# Side-chain swaps in a minibinder against a plant CIA30 domain

The binder covers two exposed β-strands of the target, the loops beside them and a stretch near the N terminus. The target is an NADH:ubiquinone oxidoreductase intermediate-associated protein 30 (CIA30) domain-containing protein from flowering plants (Mesangiospermae), possibly a single domain of it.

Target sequence: MQFDGFIDLEAYDTIALRIKGDGRCYISTIYTENWVNSPGQMEDNSWQSFVFVPKDNWYIAKIPLDHYLPTWRGNVIEAKLEMNPSRILGMSLSVNADGGVPGANSGPGDFKLEIDWIKALRTQ

Starting binder, 77 residues: GSSTSTETVRFRDSRTGKNYQLTIKRRKDGKNYEVELRLTAIDDSDDDDDFELNIRFGLWSDDDDDFKFEVTILDDD

Structure prediction before any mutation:
Amino acid sequence: MQFDGFIDLEAYDTIALRIKGDGRCYISTIYTENWVNSPGQMEDNSWQSFVFVPKDNWYIAKIPLDHYLPTWRGNVIEAKLEMNPSRILGMSLSVNADGGVPGANSGPGDFKLEIDWIKALRTQ
Amino acid sequence: GSSTSTETVRFRDSRTGKNYQLTIKRRKDGKNYEVELRLTAIDDSDDDDDFELNIRFGLWSDDDDDFKFEVTILDDD
């Protein structure tokens, strides 16, 4: 599959999702076309934030775009970077059984995630 | 054992005519697993289109290695 589309969120500052799930902490990732910090590398840049998914209740998660941290191969990059919201290639939600944060469910075993809608918002 | 699977659904947002792809990727190694639900745009965004996808989808474990994936496209809210 070849992809050459962009999602342009320049007019917005927040991703909002109406979600219901299992009490686990998921990782929200945004993928952008960026040419920073990797001389000779042409990989897409990723930006990540945790998203808590409450158990058995619909919840609107609002994630400010400036809360996403730049990552490279799963690790937060120490550089002070900001994503270009006009060059978004895609976004994802993911969960890892051995991941987690204090106060959230984690570990092997069942998971459940439902999403009703995804929106970009301008809250300012 | 260890296993990997990928499922893909394509859909068109009727409000904008823009095409999207939802991909589920799963990797399981013993009791450990990683699951990713990824949305990608197939077409470029024209002008200042709103980003709003009214899509009901769910992902859950059912039995040991089985996952369920269900998508409903809500075109006319």

The binder's third strand pairs with the target from Met91 to Ala97, and its fourth from Phe111 to Ala120. Each candidate is compared with the reference, the best design so far. Nothing here is measured: the structures, and the effect of each swap, are inferred from computed models.

## F51I and F57W

With F51I and F57W, the candidate ranks far worse than the starting design. Binder Phe51 normally fills a largely hydrophobic patch that includes target Ile7, Leu9, Met91 and Ile118, while binder Phe57 rests on target Ile115. The candidate has no reliable pose, so lost filling at 51 and crowding at 57 are only possibilities.

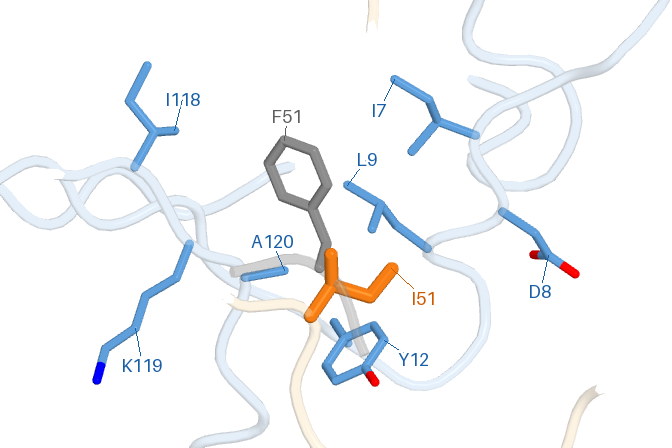
F51I is shown near target Ile7, Leu9 and Ile118, with the old side chain gray, the new one orange and target residues blue. Each close-up shows one of several predicted models, with close polar atoms joined by dashes; the text goes by what most predictions agree on, which may be fewer bonds.

## A41Q and D44K

Swapping in A41Q and D44K gives a worse ranking. On the binder, Gln41 keeps alanine's contact with target Ile7 but not with Gly5, and Lys44 gives up aspartate's hydrogen bond to the target Phe6 backbone. Binder Lys18 loses its bond to that backbone too, suggesting a looser hold on the N-terminal stretch.

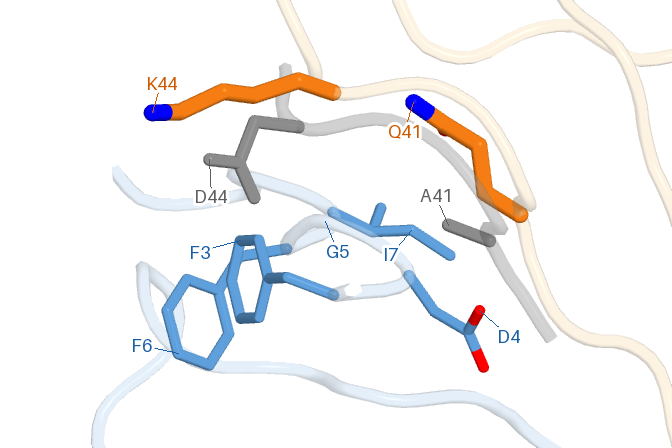
A41Q and D44K are shown beside target Phe3 through Ile7.

## R38T and L59M

The candidate carrying R38T and L59M is predicted to bind better. Binder Met59 retains leucine's contact with target Phe111 and adds packing against Leu113, plausibly because its flexible chain reaches farther. Binder Thr38, a good strand former, stays against target Ser92 and trades Tyr31 for Met1. Either swap may be responsible, and both enter the reference.

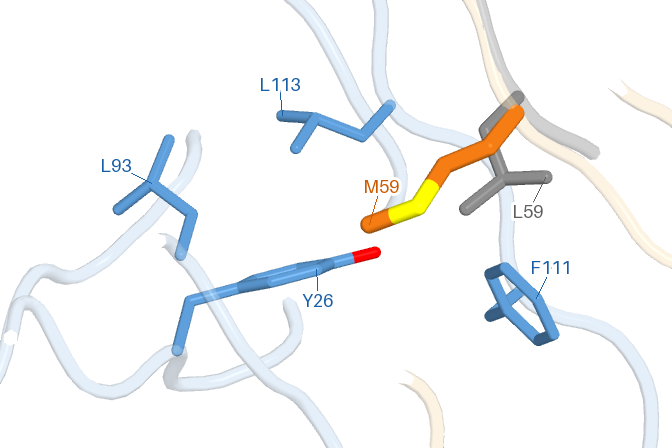
L59M is shown with target Tyr26, Leu93, Phe111 and Leu113.

## V35D and D44P

V35D with D44P ranks far worse. In the reference, binder Val35 lies against target Phe111, and binder Asp44 against target Phe6. No trustworthy pose emerges, but burying a carboxylate beside Phe111 is probably costly, and proline may also strain the loop.

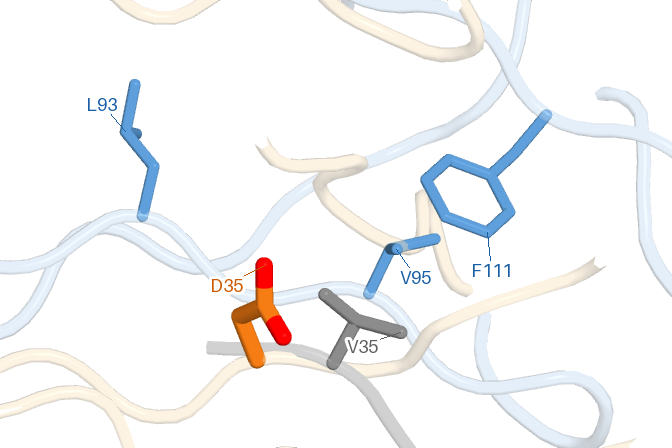
V35D, overlaid on the earlier pose, is shown near target Leu93, Val95 and Phe111.

## K25R and I55P

Predicted binding is much worse with K25R and I55P, and the pose is uncertain. Binder Lys25 and Ile55 only graze the target in the reference, but Ile55 lies within the pairing fourth strand. Proline lacks an amide hydrogen and likely disrupts that strand, making it a stronger suspect than the conservative arginine.

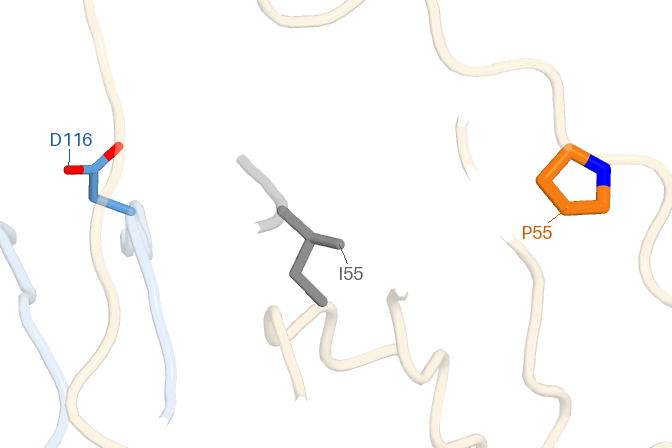
I55P, overlaid on the earlier pose, is shown beside target Asp116.

## Y20D and L53Y

The pair Y20D and L53Y ranks far worse. Binder Tyr20 sits at the fringe of target Ile7, and binder Leu53 pairs its backbone with target Ile118. The model cannot place this candidate with confidence; a new charge or a bulky ring may upset these hydrophobic surroundings.

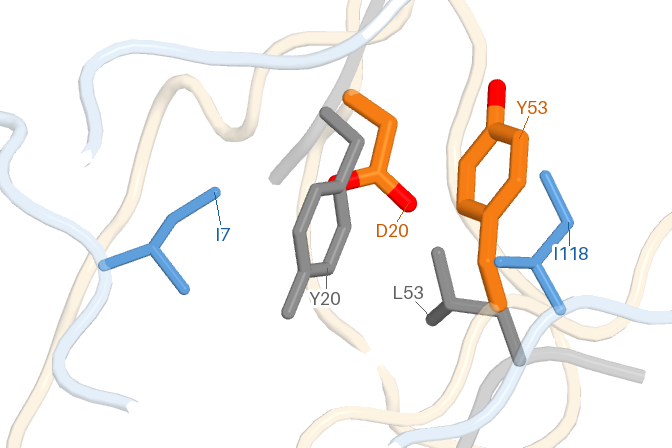
L53Y and Y20D are shown with target Ile7 and Ile118.

## L53I and I55V

L53I and I55V leave the ranking about the same and are not kept. Binder Ile53 preserves the backbone bond to target Ile118, and Val55, like isoleucine, makes only marginal contact. Similar aliphatic, strand-friendly residues appear acceptable here.

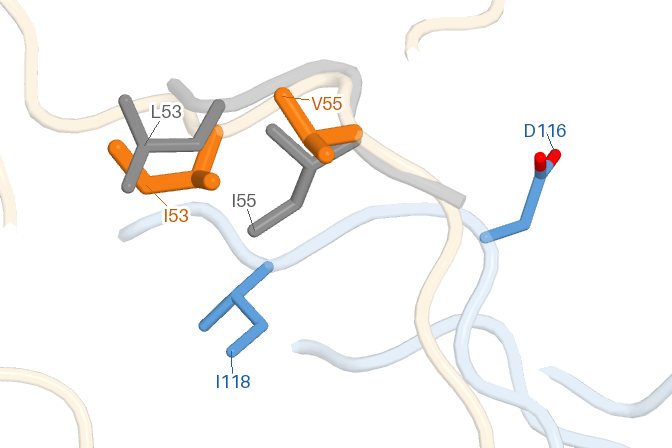
L53I and I55V are shown beside target Asp116 and Ile118.

## E52Q and F57V

With E52Q and F57V, predicted binding is essentially unchanged, and the reference stays. Binder Gln52 lies against target Lys119 as glutamate does. Binder Val57 loses the ring's packing on target Ile115 but keeps the backbone bond, so neither the charge nor the ring seems essential.

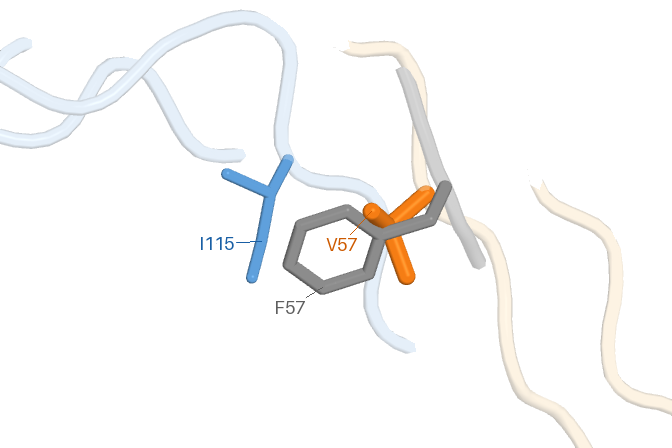
F57V is shown beside target Ile115.

## V35M and F57W

Combining V35M and F57W gives a far worse ranking. Binder Met35 and Trp57 keep their predecessors' contacts with target Val95, Phe111 and Ile115, so local contacts do not explain the drop. Farther away, binder residues lose their packing on target Phe3 and Phe6. Both Trp57 candidates fare very poorly, hinting at excess bulk, though neither isolates it.

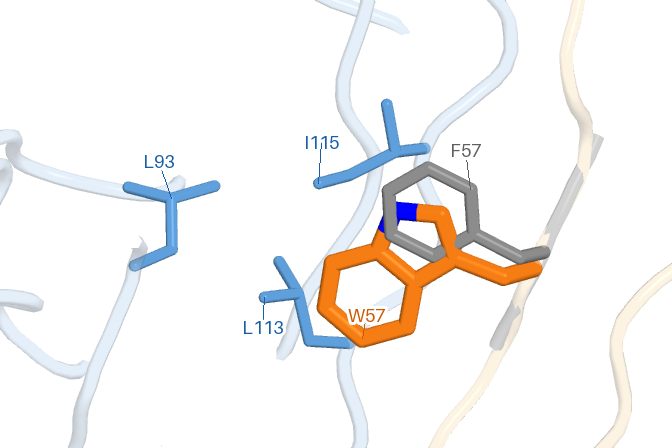
F57W is shown with target Leu93, Leu113 and Ile115.

## A41V and D43L

The candidate with A41V and D43L is predicted to bind worse. Binder Val41 still touches target Ile7 but loses alanine's backbone bond to Gly5 and its packing on Phe6. Binder Leu43 makes no lasting contact, where aspartate made little. Binder Asp44 and Ser45 also leave target Phe6, suggesting a displaced loop.

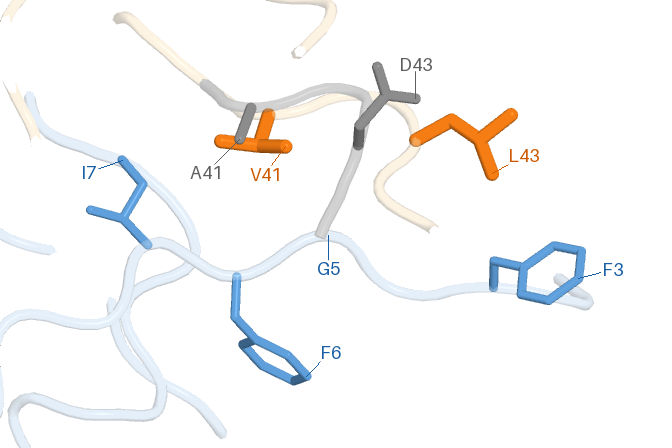
A41V and D43L are shown near target Phe3, Gly5, Phe6 and Ile7.

## Y33S and A41P

Y33S together with A41P ranks far worse. Binder Tyr33 packs against target Ala97 and Phe111 and hydrogen-bonds to Arg24 and the Gly109 backbone. Serine is too short to do this and hardly meets the target, a likely cause of the drop. Binder Pro41 remains against target Gly5, Phe6 and Ile7, though without the backbone bond to Gly5.

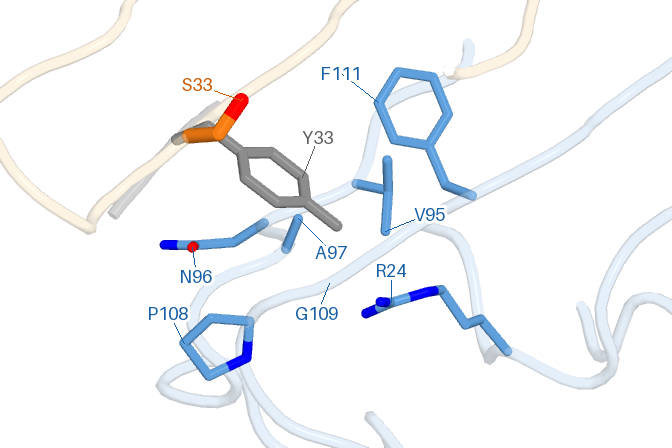
Y33S is shown with target Arg24, Ala97, Gly109 and Phe111.

## N32H and N54H

N32H and N54H produce no clear change in rank, so neither is retained. Replacing asparagines that scarcely reach the target, binder His32 hydrogen-bonds to target Asp98 and binder His54 leans on target Trp117. These new contacts bring no evident benefit.

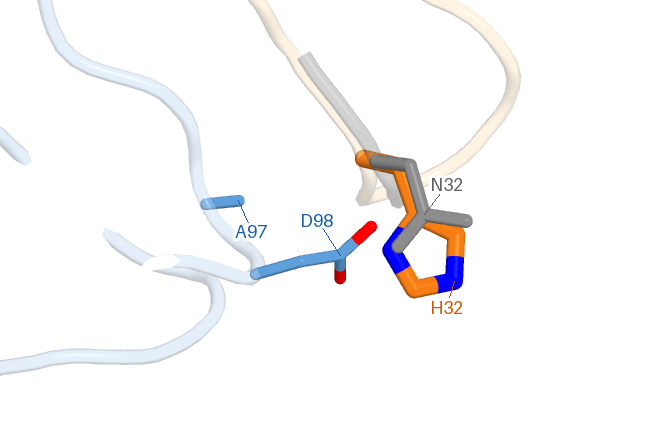
N32H is shown beside target Ala97 and Asp98.

## A41P and E52D

The candidate with A41P and E52D ranks level with the reference, which is unchanged. Binder Pro41 now holds both the backbone bond to target Gly5 and the neighboring packing, while Asp52 stays against target Lys119. Proline can evidently fit here, pointing to Y33S as the main liability in the earlier pair.

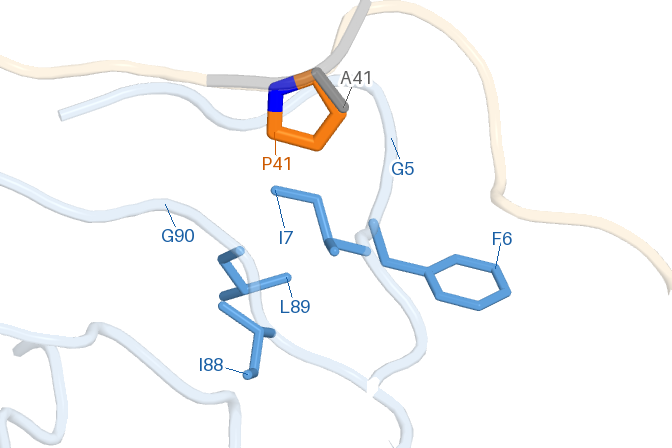
A41P is shown with target Gly5, Phe6, Ile7 and Leu89.

## V35F and R56Q

Predicted binding is worse with V35F and R56Q. Binder Phe35 packs against target Val95 instead of Phe111, perhaps because the ring cannot fit valine's space. Binder Gln56 replaces a salt bridge to target Asp116 with a neutral hydrogen bond. Either change could account for the decline.

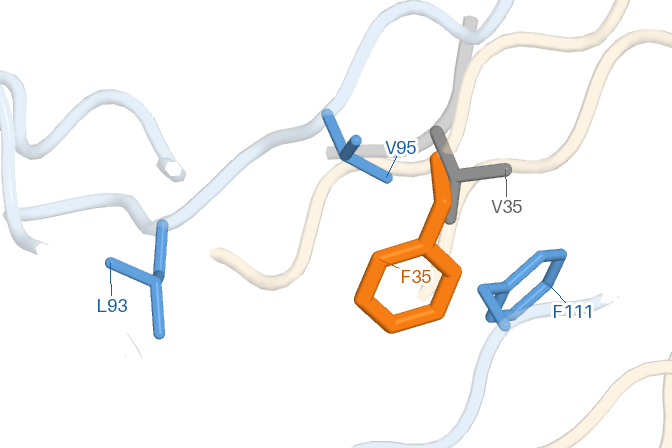
V35F is shown with target Leu93, Val95 and Phe111.

## L37V and S45P

L37V with S45P ranks better. Binder Val37 keeps the backbone bond to target Leu93, and its β-branching suits a strand. Binder Pro45 retains packing on target Phe6 but gives up serine's backbone bond to it and contacts with Ile7 and Asp8. Binder Ile42 gains a backbone bond to target Gly5. Proline may stiffen the loop favorably, though the swaps are not separated; both join the reference.

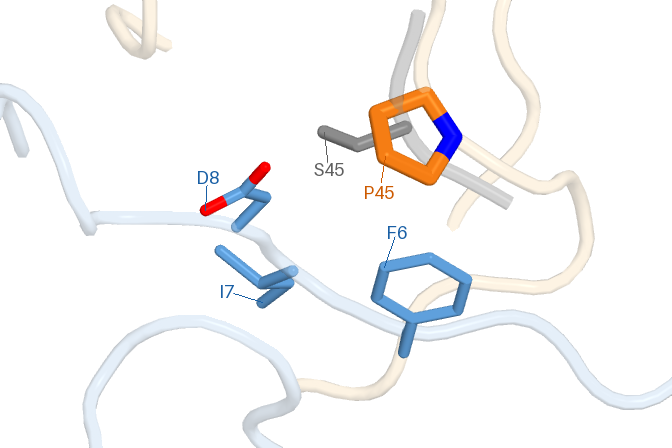
S45P is shown beside target Phe6, Ile7 and Asp8.

## Y33K and D50G

The swaps Y33K and D50G rank far worse. Binder Lys33 forms a salt bridge with target Asp110 but loses tyrosine's packing and hydrogen bonds. Binder position 50 only brushes target Tyr12 before and after. As with serine, removal of the tyrosine is the likelier cause.

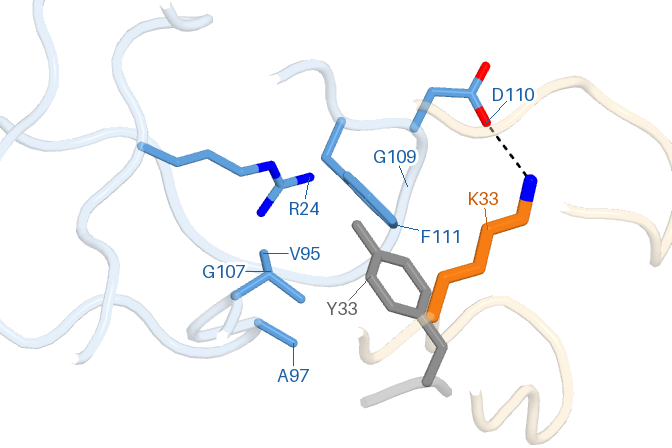
Y33K is shown with target Arg24, Ala97, Asp110 and Phe111.

## V35G and F51L

With V35G and F51L, the candidate is predicted to bind worse. Binder Gly35 keeps its backbone bond to target Val95 but has no side chain for Phe111, and binder Tyr33 loses its hold on target Arg24, Gly109 and Phe111. Binder Leu51 still meets target Leu9, Met91 and Ile118 but no longer packs on Ile7, Lys119 or Ala120. Both sites appear underfilled.

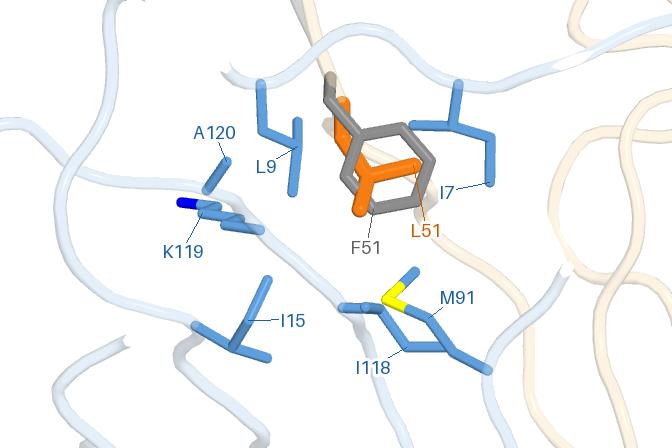
F51L is shown with target Ile7, Leu9, Met91 and Ile118.

## R10K and R27Q

R10K and R27Q rank on a par with the reference and are not adopted. Binder Arg10 just grazes target Gln2, and Lys10, Arg27 and Gln27 make no persistent target contact, consistent with the lack of effect.

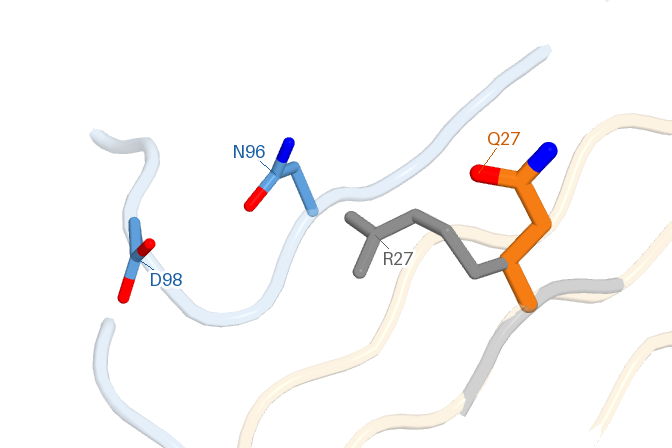
R27Q is shown with target Asn96 and Asp98.

## The overall best design

The best design carries L37V, R38T, S45P and L59M. It ranks better than the start, and its interface is predicted with confidence.

Final sequence: GSSTSTETVRFRDSRTGKNYQLTIKRRKDGKNYEVEVTLTAIDDPDDDDDFELNIRFGMWSDDDDDFKFEVTILDDD

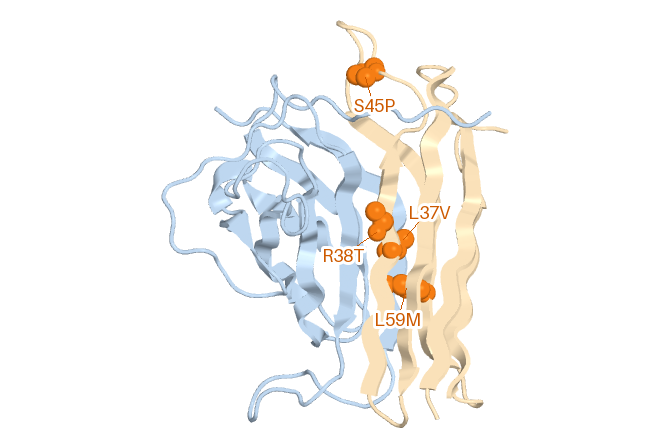
The final complex is shown with the target pale blue, the binder pale orange and the changed side chains as orange spheres.

## What the target wants from a binder

The predictions favor two binder strands paired backbone to backbone with the target, although paired swaps leave individual preferences as inferences. Around target Phe111, they favor binder Tyr33 for its ring and hydroxyl, a compact hydrophobic Val35, and Met59 reaching toward target Leu113. At the other end, binder Phe51 fills the patch around target Leu9, Met91 and Ile118, while binder Arg56 complements target Asp116.

Along the binder strands, Val37 and Thr38 accompany gains, and aliphatic residues suit 53 and 55. Position 57 accepts phenylalanine or valine. Near target Gly5 and Phe6, the models favor alanine or proline at binder position 41, with proline at 45.

The predictions disfavor replacing binder Tyr33, shrinking Phe51, or putting charge, bulk or glycine at 35. Large rings at 53, tryptophan at 57, proline at 55, and glutamine or valine at 41 also appear only in candidates that rank worse.